How does a binder grip a surface where greasy and charged groups lie side by side? On this DUF982 domain-containing protein from Mesorhizobium, a mostly helical site mixes tyrosine rings and aliphatic side chains with glutamates and an arginine. A partner has to cover the nonpolar parts without stranding polar groups away from water.

The target sequence is: MHWFDRVSVREIATGQTRGVNSVEAAIEEMQTWPKVGPKLRAAYPVCYGVVAGEEGFTVEQARAAFVAAAKEAKVLRAE

The starting binder is a nanobody (VHH): QVQLVETGGGLVQPGGSLRLSCTASGFISNGYIDNWVRQAPGKGLEWLSGINDLIGRIYYADSVKGRFTISRDNAKNTLYLQMNSLQPDDTAVYFCAKGRLLNFLLGISVSSMDYWGQGTQVTVSS

Folding the sequences together gives this model.
């Protein structure tokens, strides 16, 4: 598991707040989002690169990309 | 409801080429890898290739690398397999399948595919 500081998002199916604490959980959550905008499209290769162990990707980059995608999807919630 | 339908199978001579298509209908999560898998007579399932345009990655089994090309037309929601230099041991039923991205990252496995097509027969014979 590639852990990062919690990002809170609205879970689409329930409307409830979900705490997302890992790159793996971020990928799972992104898969539930119905639209693929430019931020979500950009987040996938970064998150995948971290989990796959590819050089040039960090957990911090994946978290930032996930936050940007969550803002785009209008699901990001304050901590 | 998700349906995957393969087309383009048939009889081809050794050295020939064939293009398979797989058209998806219904809602599919944006985090799926599209795959081609085949089953030769009397054998188990063999994974051949996978693609996801969001991660920007394409994968091939060594047995088909250089001869087969996977591609996707997102506007038509259609997956393709271009097969060149076909030989008799390529004779099989060819399936398209969709598996979740994280399951693919943990290891390529035909047992972790969520959706399967019905298959299309490819026969390479004189």
């Amino acid at each position: 598991m590639h852990w990062f500081d919690r990002v809170s998002v609205r879970e689409i199916a329930t409307g409830q707040t979900r705490g997302v604490n890992s790159v793996e959980a971020a990928i799972e959550e992104m898969q539930t989002w119905p639209k693929v905008g430019p931020k979500l499209r950009a987040a996938y290769p970064v998150c995948y690169g971290v989990v796959a162990g590819e050089e040039g990707f960090t957990v911090e980059q994946a978290r930032a990309a996930f936050v940007a995608a969550a803002k785009e999807a209008k699901v990001l919630r304050a901590e | 409801q998700v349906q995957l339908v393969e087309t383009g199978g048939g009889l081809v001579q050794p050295g020939g080429s064939l293009r398979l298509s797989c058209t998806a209908s219904g809602f599919i999560s944006n985090g799926y890898i599209d795959n081609w898998v085949r089953q030769a007579p009397g054998k188990g399932l063999e994974w051949l290739s996978g693609i996801n345009d969001l991660i920007g990655r394409i994968y091939y089994a060594d047995s088909v690398k250089g001869r087969f090309t996977i591609s996707r037309d997102n506007a038509k929601n259609t997956l393709y397999l271009q097969m060149n230099s076909l030989q008799p041991d390529d004779t099989a039923v060819y399936f398209c399948a969709k598996g979740r991205l994280l399951n693919f990252l943990l290891g390529i496995s035909v047992s972790s595919m969520d959706y399967w097509g019905q298959g299309t027969q490819v026969t390479v014979s004189s």

All structures and outcomes here are computed predictions, so real binding may differ. Numbering runs sequentially along each chain, following no antibody scheme. Residues belong to the binder unless assigned to the target, and each candidate is built from and compared with the best so far, called the working design.

L101, in the binder's CDR3 loop, rests against target Y44 and Y48. Could L101I boost predicted binding?

Result: No, binding likely stays level, and leucine is kept. Isoleucine holds both tyrosines and also reaches target I27, suggesting that either aliphatic shape fits.

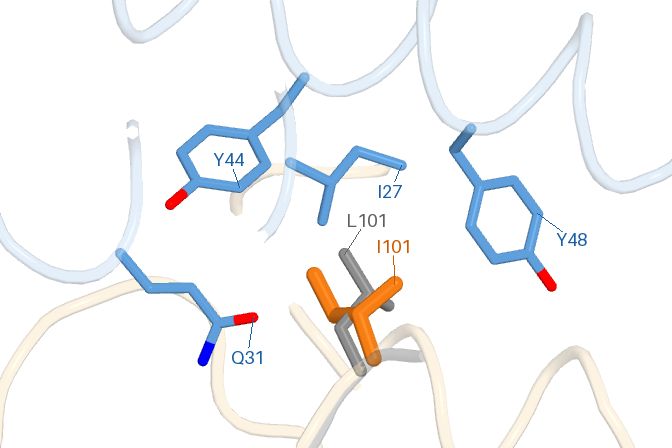
L101I beside target I27, Y44 and Y48, with the old side chain gray, the new one orange and target residues blue. Each close-up shows one of several predicted models, with close polar atoms joined by dashes; the text goes by what most predictions agree on, which may be fewer bonds.

What is the verdict on L101F, which replaces that same leucine against target Y44 and Y48 with a ring?

Result: Detrimental, by prediction. Phenylalanine touches only target Y48, while binder R57 and Y59 lose their hold on that tyrosine, although I55 gains target P45. The bulkier side chain probably disturbs the packing around it.

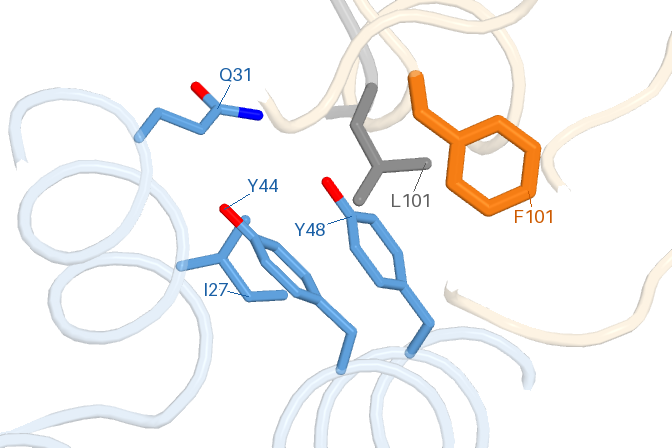
L101F among target I27, Q31, Y44 and Y48.

L102 in CDR3 lies along target E24 and E28. Does the L102Y variant lose predicted affinity?

Result: Yes, a great deal. No reliable bound arrangement emerges, so the new contacts are unknown. Leucine may fit against the glutamates' carbon stems where a long, rigid ring cannot.

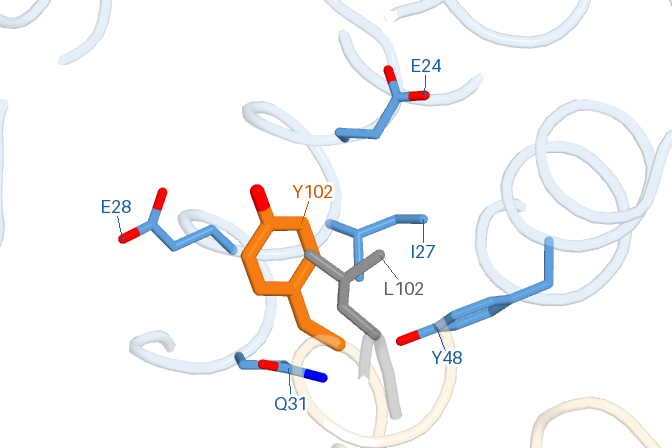
L102Y near target E24, I27 and E28.

In CDR2, D53 grazes target R41 and L54 leans on target R41 and Y44, while CDR3's L102 meets target E24 and E28. Could D53E, L54Y and L102M together boost binding?

Result: No, they likely reduce it. E53 has no stable partner, Y54 keeps the leucine's neighbors, M102 adds target I27, and I55 gains target P45. These contacts do not explain the decline.

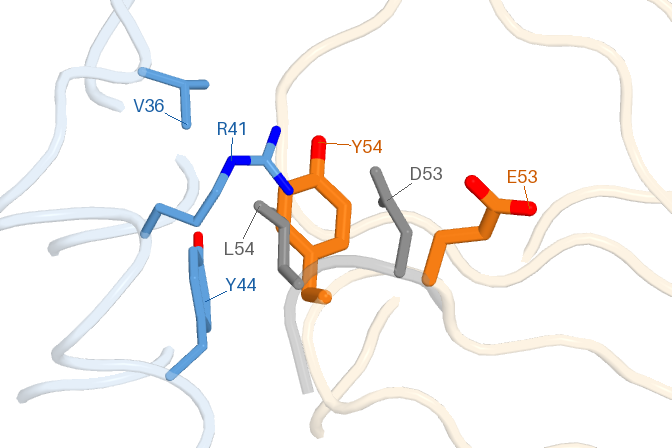
L54Y and D53E near target V36, R41 and Y44.

G31 in CDR1 hydrogen-bonds through its backbone to target Q31, and L101 sits against target Y44 and Y48. What is the verdict on G31N with L101H?

Result: Strongly detrimental in the prediction, with no dependable placement of the binder. Asparagine may crowd the close backbone approach, or histidine may be too polar for the tyrosine patch.

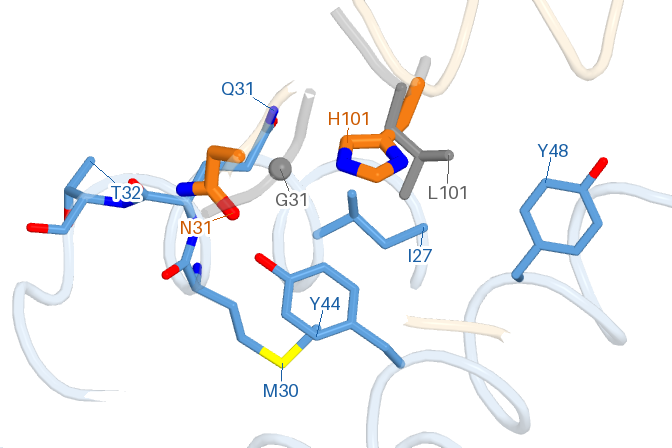
G31N and L101H laid onto the working design's pose, near target Q31, Y44 and Y48.

S29 in CDR1 brushes target Q31, Y59 in CDR2 hydrogen-bonds to target Y48, and L105 in CDR3 covers target Y48, V51 and A52. Does the variant with S29I, Y59T and L105F lose affinity?

Result: Yes, predicted affinity falls. I29 still only skims target Q31, T59 has no lasting contact, and F105 gives up target A52. Threonine may be too short and phenylalanine poorly shaped, but their effects cannot be separated.

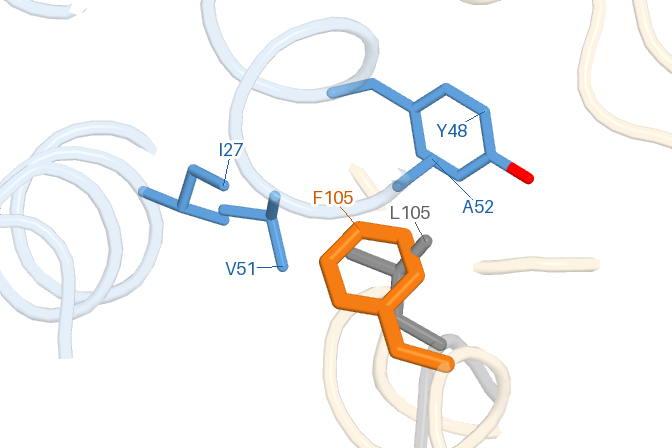
L105F beside target Y48, V51 and A52.

N30 in CDR1 hydrogen-bonds to the backbone of target M30 and W33 and to target Y44, while nestling against target V36 and Y44. In CDR3, R100 grazes target Q31 and L101 meets both target tyrosines. Could N30W, R100S and L101H boost binding?

Result: No, they likely reduce it, and the binder's position becomes uncertain. Tryptophan cannot copy an amide's paired donor and acceptor, which is one plausible cause.

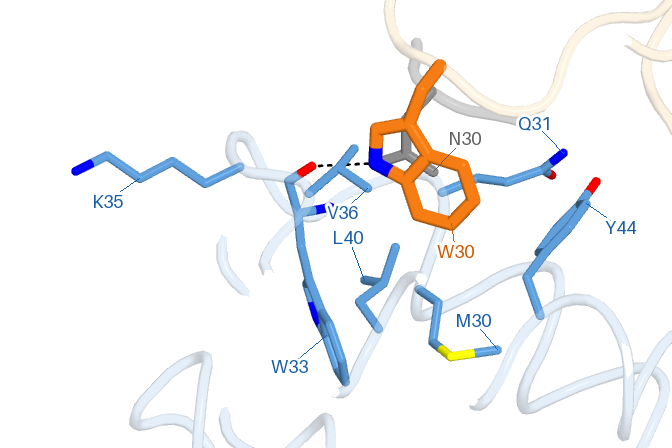
N30W among target M30, W33, V36 and Y44.

I55 in CDR2 presses on target Y44 and Y48, and L102 on target E24 and E28. What is the verdict on I55V with L102D?

Result: Predicted to be detrimental, with no trustworthy contacts to read. Aspartate would probably repel the glutamates, and valine offers the tyrosines less surface.

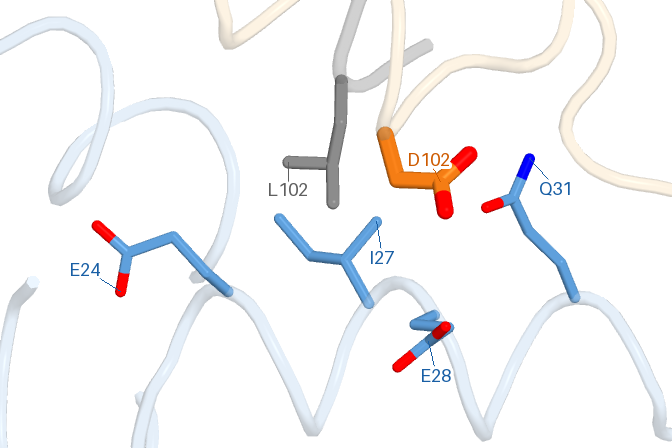
L102D near target E24 and E28.

N30 bonds to the target's backbone and Y44, while I55 spans target Y44 and Y48. Does the variant with N30W and I55S lose affinity?

Result: Yes, the expected loss is large, and no clear binding mode appears. The pair plausibly sacrifices hydrogen bonds at one position and nonpolar packing at the other.

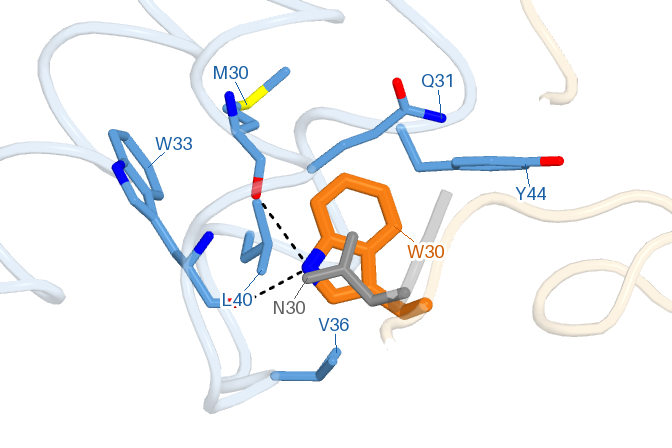
N30W beside target M30, W33, L40 and Y44.

S29 skims target Q31, N30 bonds to target M30, W33 and Y44, and L102 lies on target E24 and E28. Could S29Q, N30L and L102I boost binding?

Result: No, binding likely weakens. Q29 finds no steady partner, I102 makes only glancing contacts, and L30 touches target V36 and Y44 without the hydrogen bonds. The binder shifts, separating L54 from target R41, and R57 and Y59 from target Y48. The missing amide may have helped set the binder's orientation.

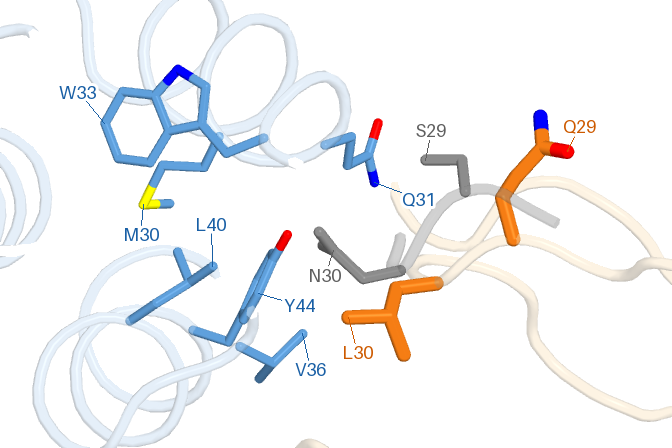
N30L and S29Q near target M30, Q31, W33 and Y44.

Y59 hydrogen-bonds to target Y48, and R100 lightly touches target Q31. What is the verdict on Y59M with R100K?

Result: Beneficial, by prediction, and both edits enter the working design. M59 only brushes target Y48, K100 does the same to target Q31, and L101 now reaches target I27. CDR3 may settle more snugly, but the contacts offer no clear explanation.

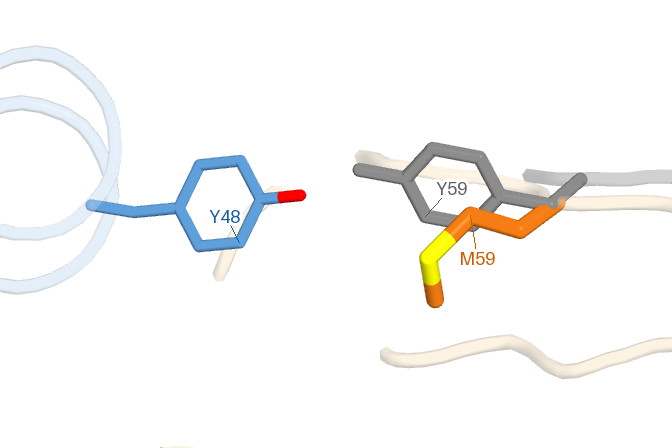
Y59M beside target Y48.

N52 in CDR2 has no consistent contact with the target. Does the N52F variant lose affinity?

Result: No, it gains predicted affinity, and F52 is carried forward. The new ring lies against target Y44, and I55 gains target P45, although L54 leaves target R41. This lone edit earns the credit, probably because it turns an idle polar position into aromatic packing.

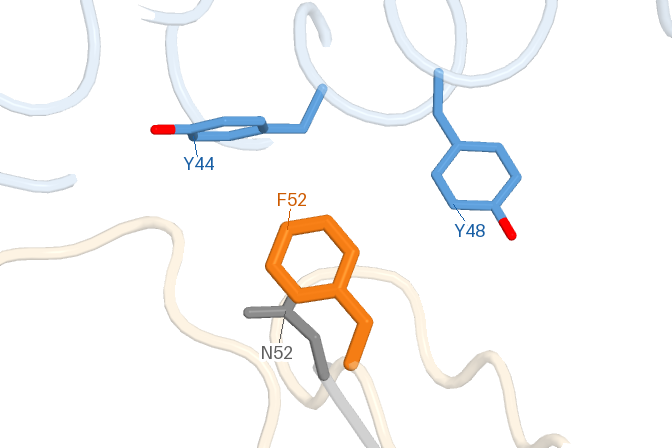
N52F near target Y44 and Y48.

Y32 in CDR1 grazes target Q31, L54 rests on target Y44, and L105 covers target Y48 and V51. Could Y32P, L54Y and L105V boost binding?

Result: No, they likely reduce it sharply, leaving the complex poorly defined. Proline may distort CDR1, and valine may fall short of the leucine's partners, though no single edit can be blamed.

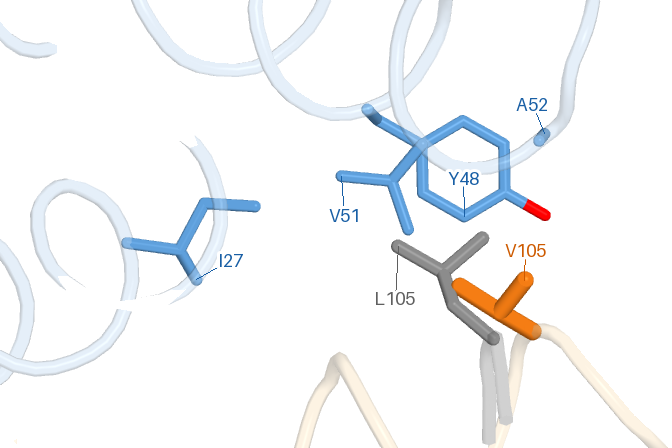
L105V near target Y48, V51 and A52.

N30 bonds to target M30, W33 and Y44, G31 bonds to target Q31, and L101 touches target I27, Y44 and Y48. What is the verdict on N30H, G31I and L101Y?

Result: Predicted to be severely detrimental. Those hydrogen bonds vanish: H30 retains only target V36, and I31 presses on target Q31 and Y44. Y101 keeps only target Y48. Elsewhere, F52 and I55 lose target Y44 and R57 loses target Y48, while F52 picks up target Y48 and L102 target V51. Added bulk seems to disrupt the fit around target Y44.

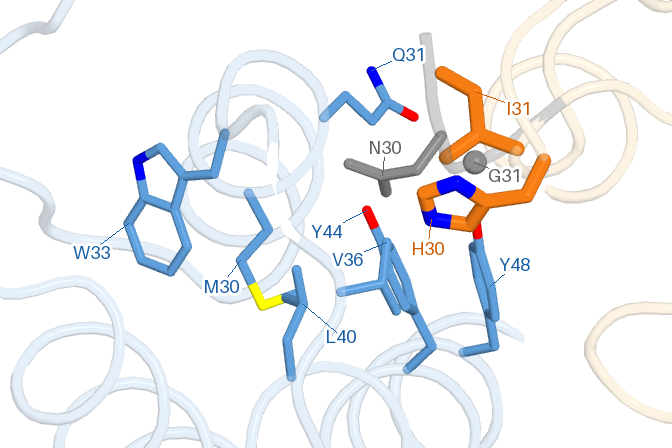
N30H and G31I among target Q31, W33, V36 and Y44.

F52 and L54 both lean on target Y44, and N30 bonds to that tyrosine and the target backbone. Does the variant with N30R, F52I and L54D lose affinity?

Result: Yes, modelled affinity drops steeply, and the binder cannot be placed with confidence. Arginine may be too long for the asparagine's niche, while the other edits probably weaken packing on target Y44.

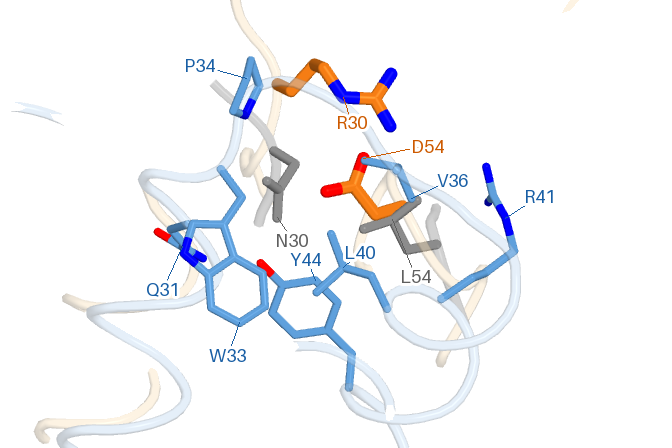
N30R and L54D near target W33, V36, R41 and Y44.

M59 makes faint contact with target Y48, while I108 and S109 in CDR3 have no stable target partners. Could M59Y, I108R and S109G boost binding?

Result: Yes, they likely boost it, and all three join the working design. The restored tyrosine both hydrogen-bonds to target Y48 and lies against it. That may explain the gain, although R108 and G109, still without steady contacts, could act through the loop's shape or charge.

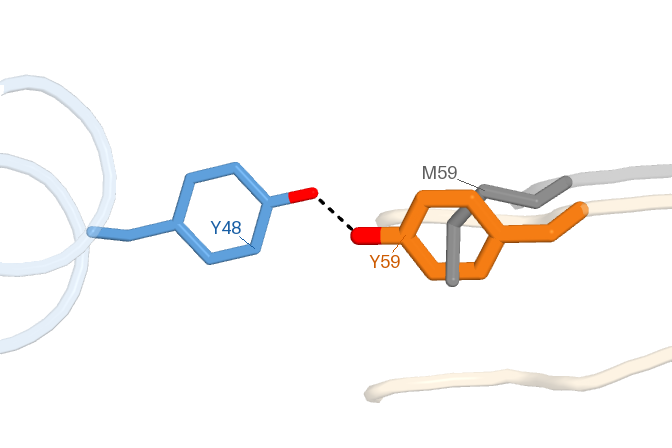
M59Y beside target Y48.

S29 brushes target Q31, I55 covers target Y44, P45 and Y48, and Y59 holds target Y48 by packing and a hydrogen bond. What is the verdict on S29V, I55T and Y59F?

Result: Detrimental, as computed. V29 has no lasting contact, T55 keeps only target P45, and F59 touches target Y48 without the bond. N30 also loses its packing against target Q31 and Y44, although L54 gains target V36. Poorer coverage of the target tyrosines is a likely cause.

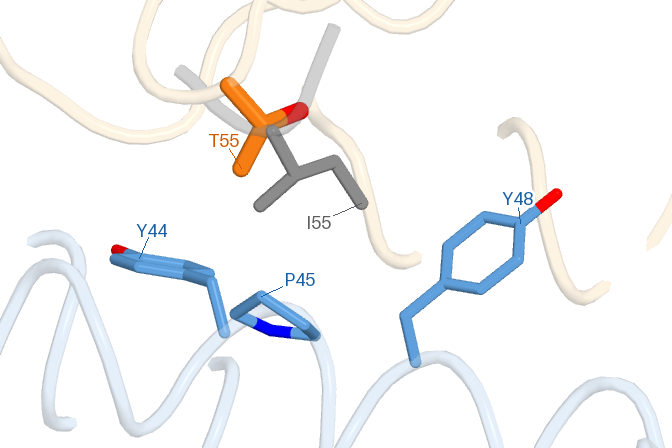
I55T near target Y44, P45 and Y48.

The best design overall is the candidate that introduces M59Y, I108R and S109G. It differs from the start by N52F, R100K, I108R and S109G, and it is predicted to be a far better binder, with a confidently modelled interface.

Its sequence is: QVQLVETGGGLVQPGGSLRLSCTASGFISNGYIDNWVRQAPGKGLEWLSGIFDLIGRIYYADSVKGRFTISRDNAKNTLYLQMNSLQPDDTAVYFCAKGKLLNFLLGRGVSSMDYWGQGTQVTVSS

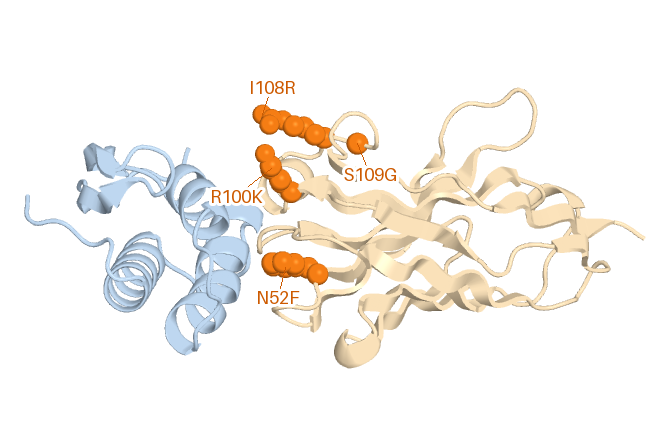
The final complex, with the target pale blue, the binder pale orange and side chains that differ from the start as orange spheres.

The predictions favor a binder that surrounds target Y44 and Y48 with well-fitted nonpolar surface. That means an aromatic ring at 52, the only gain traced to a single edit, alongside aliphatic L54, I55 and L105, with leucine or isoleucine at 101. Tyrosine at 59 adds packing and a hydrogen bond to target Y48, though one improved candidate does without it. Around this core, the favored design keeps a small amide at 30 to bond with the target backbone, glycine at 31, R57 in a salt bridge with target E54, K100 against target Q31, and L102 along target E24 and E28.

The clearest things to avoid are phenylalanine at 101 and tyrosine at 102, each unfavorable on its own. With less certainty, because the edits come in groups, the predictions also disfavor replacing N30, enlarging G31, shrinking I55, resizing L105, and placing a negative charge at 102 beside the target's glutamates.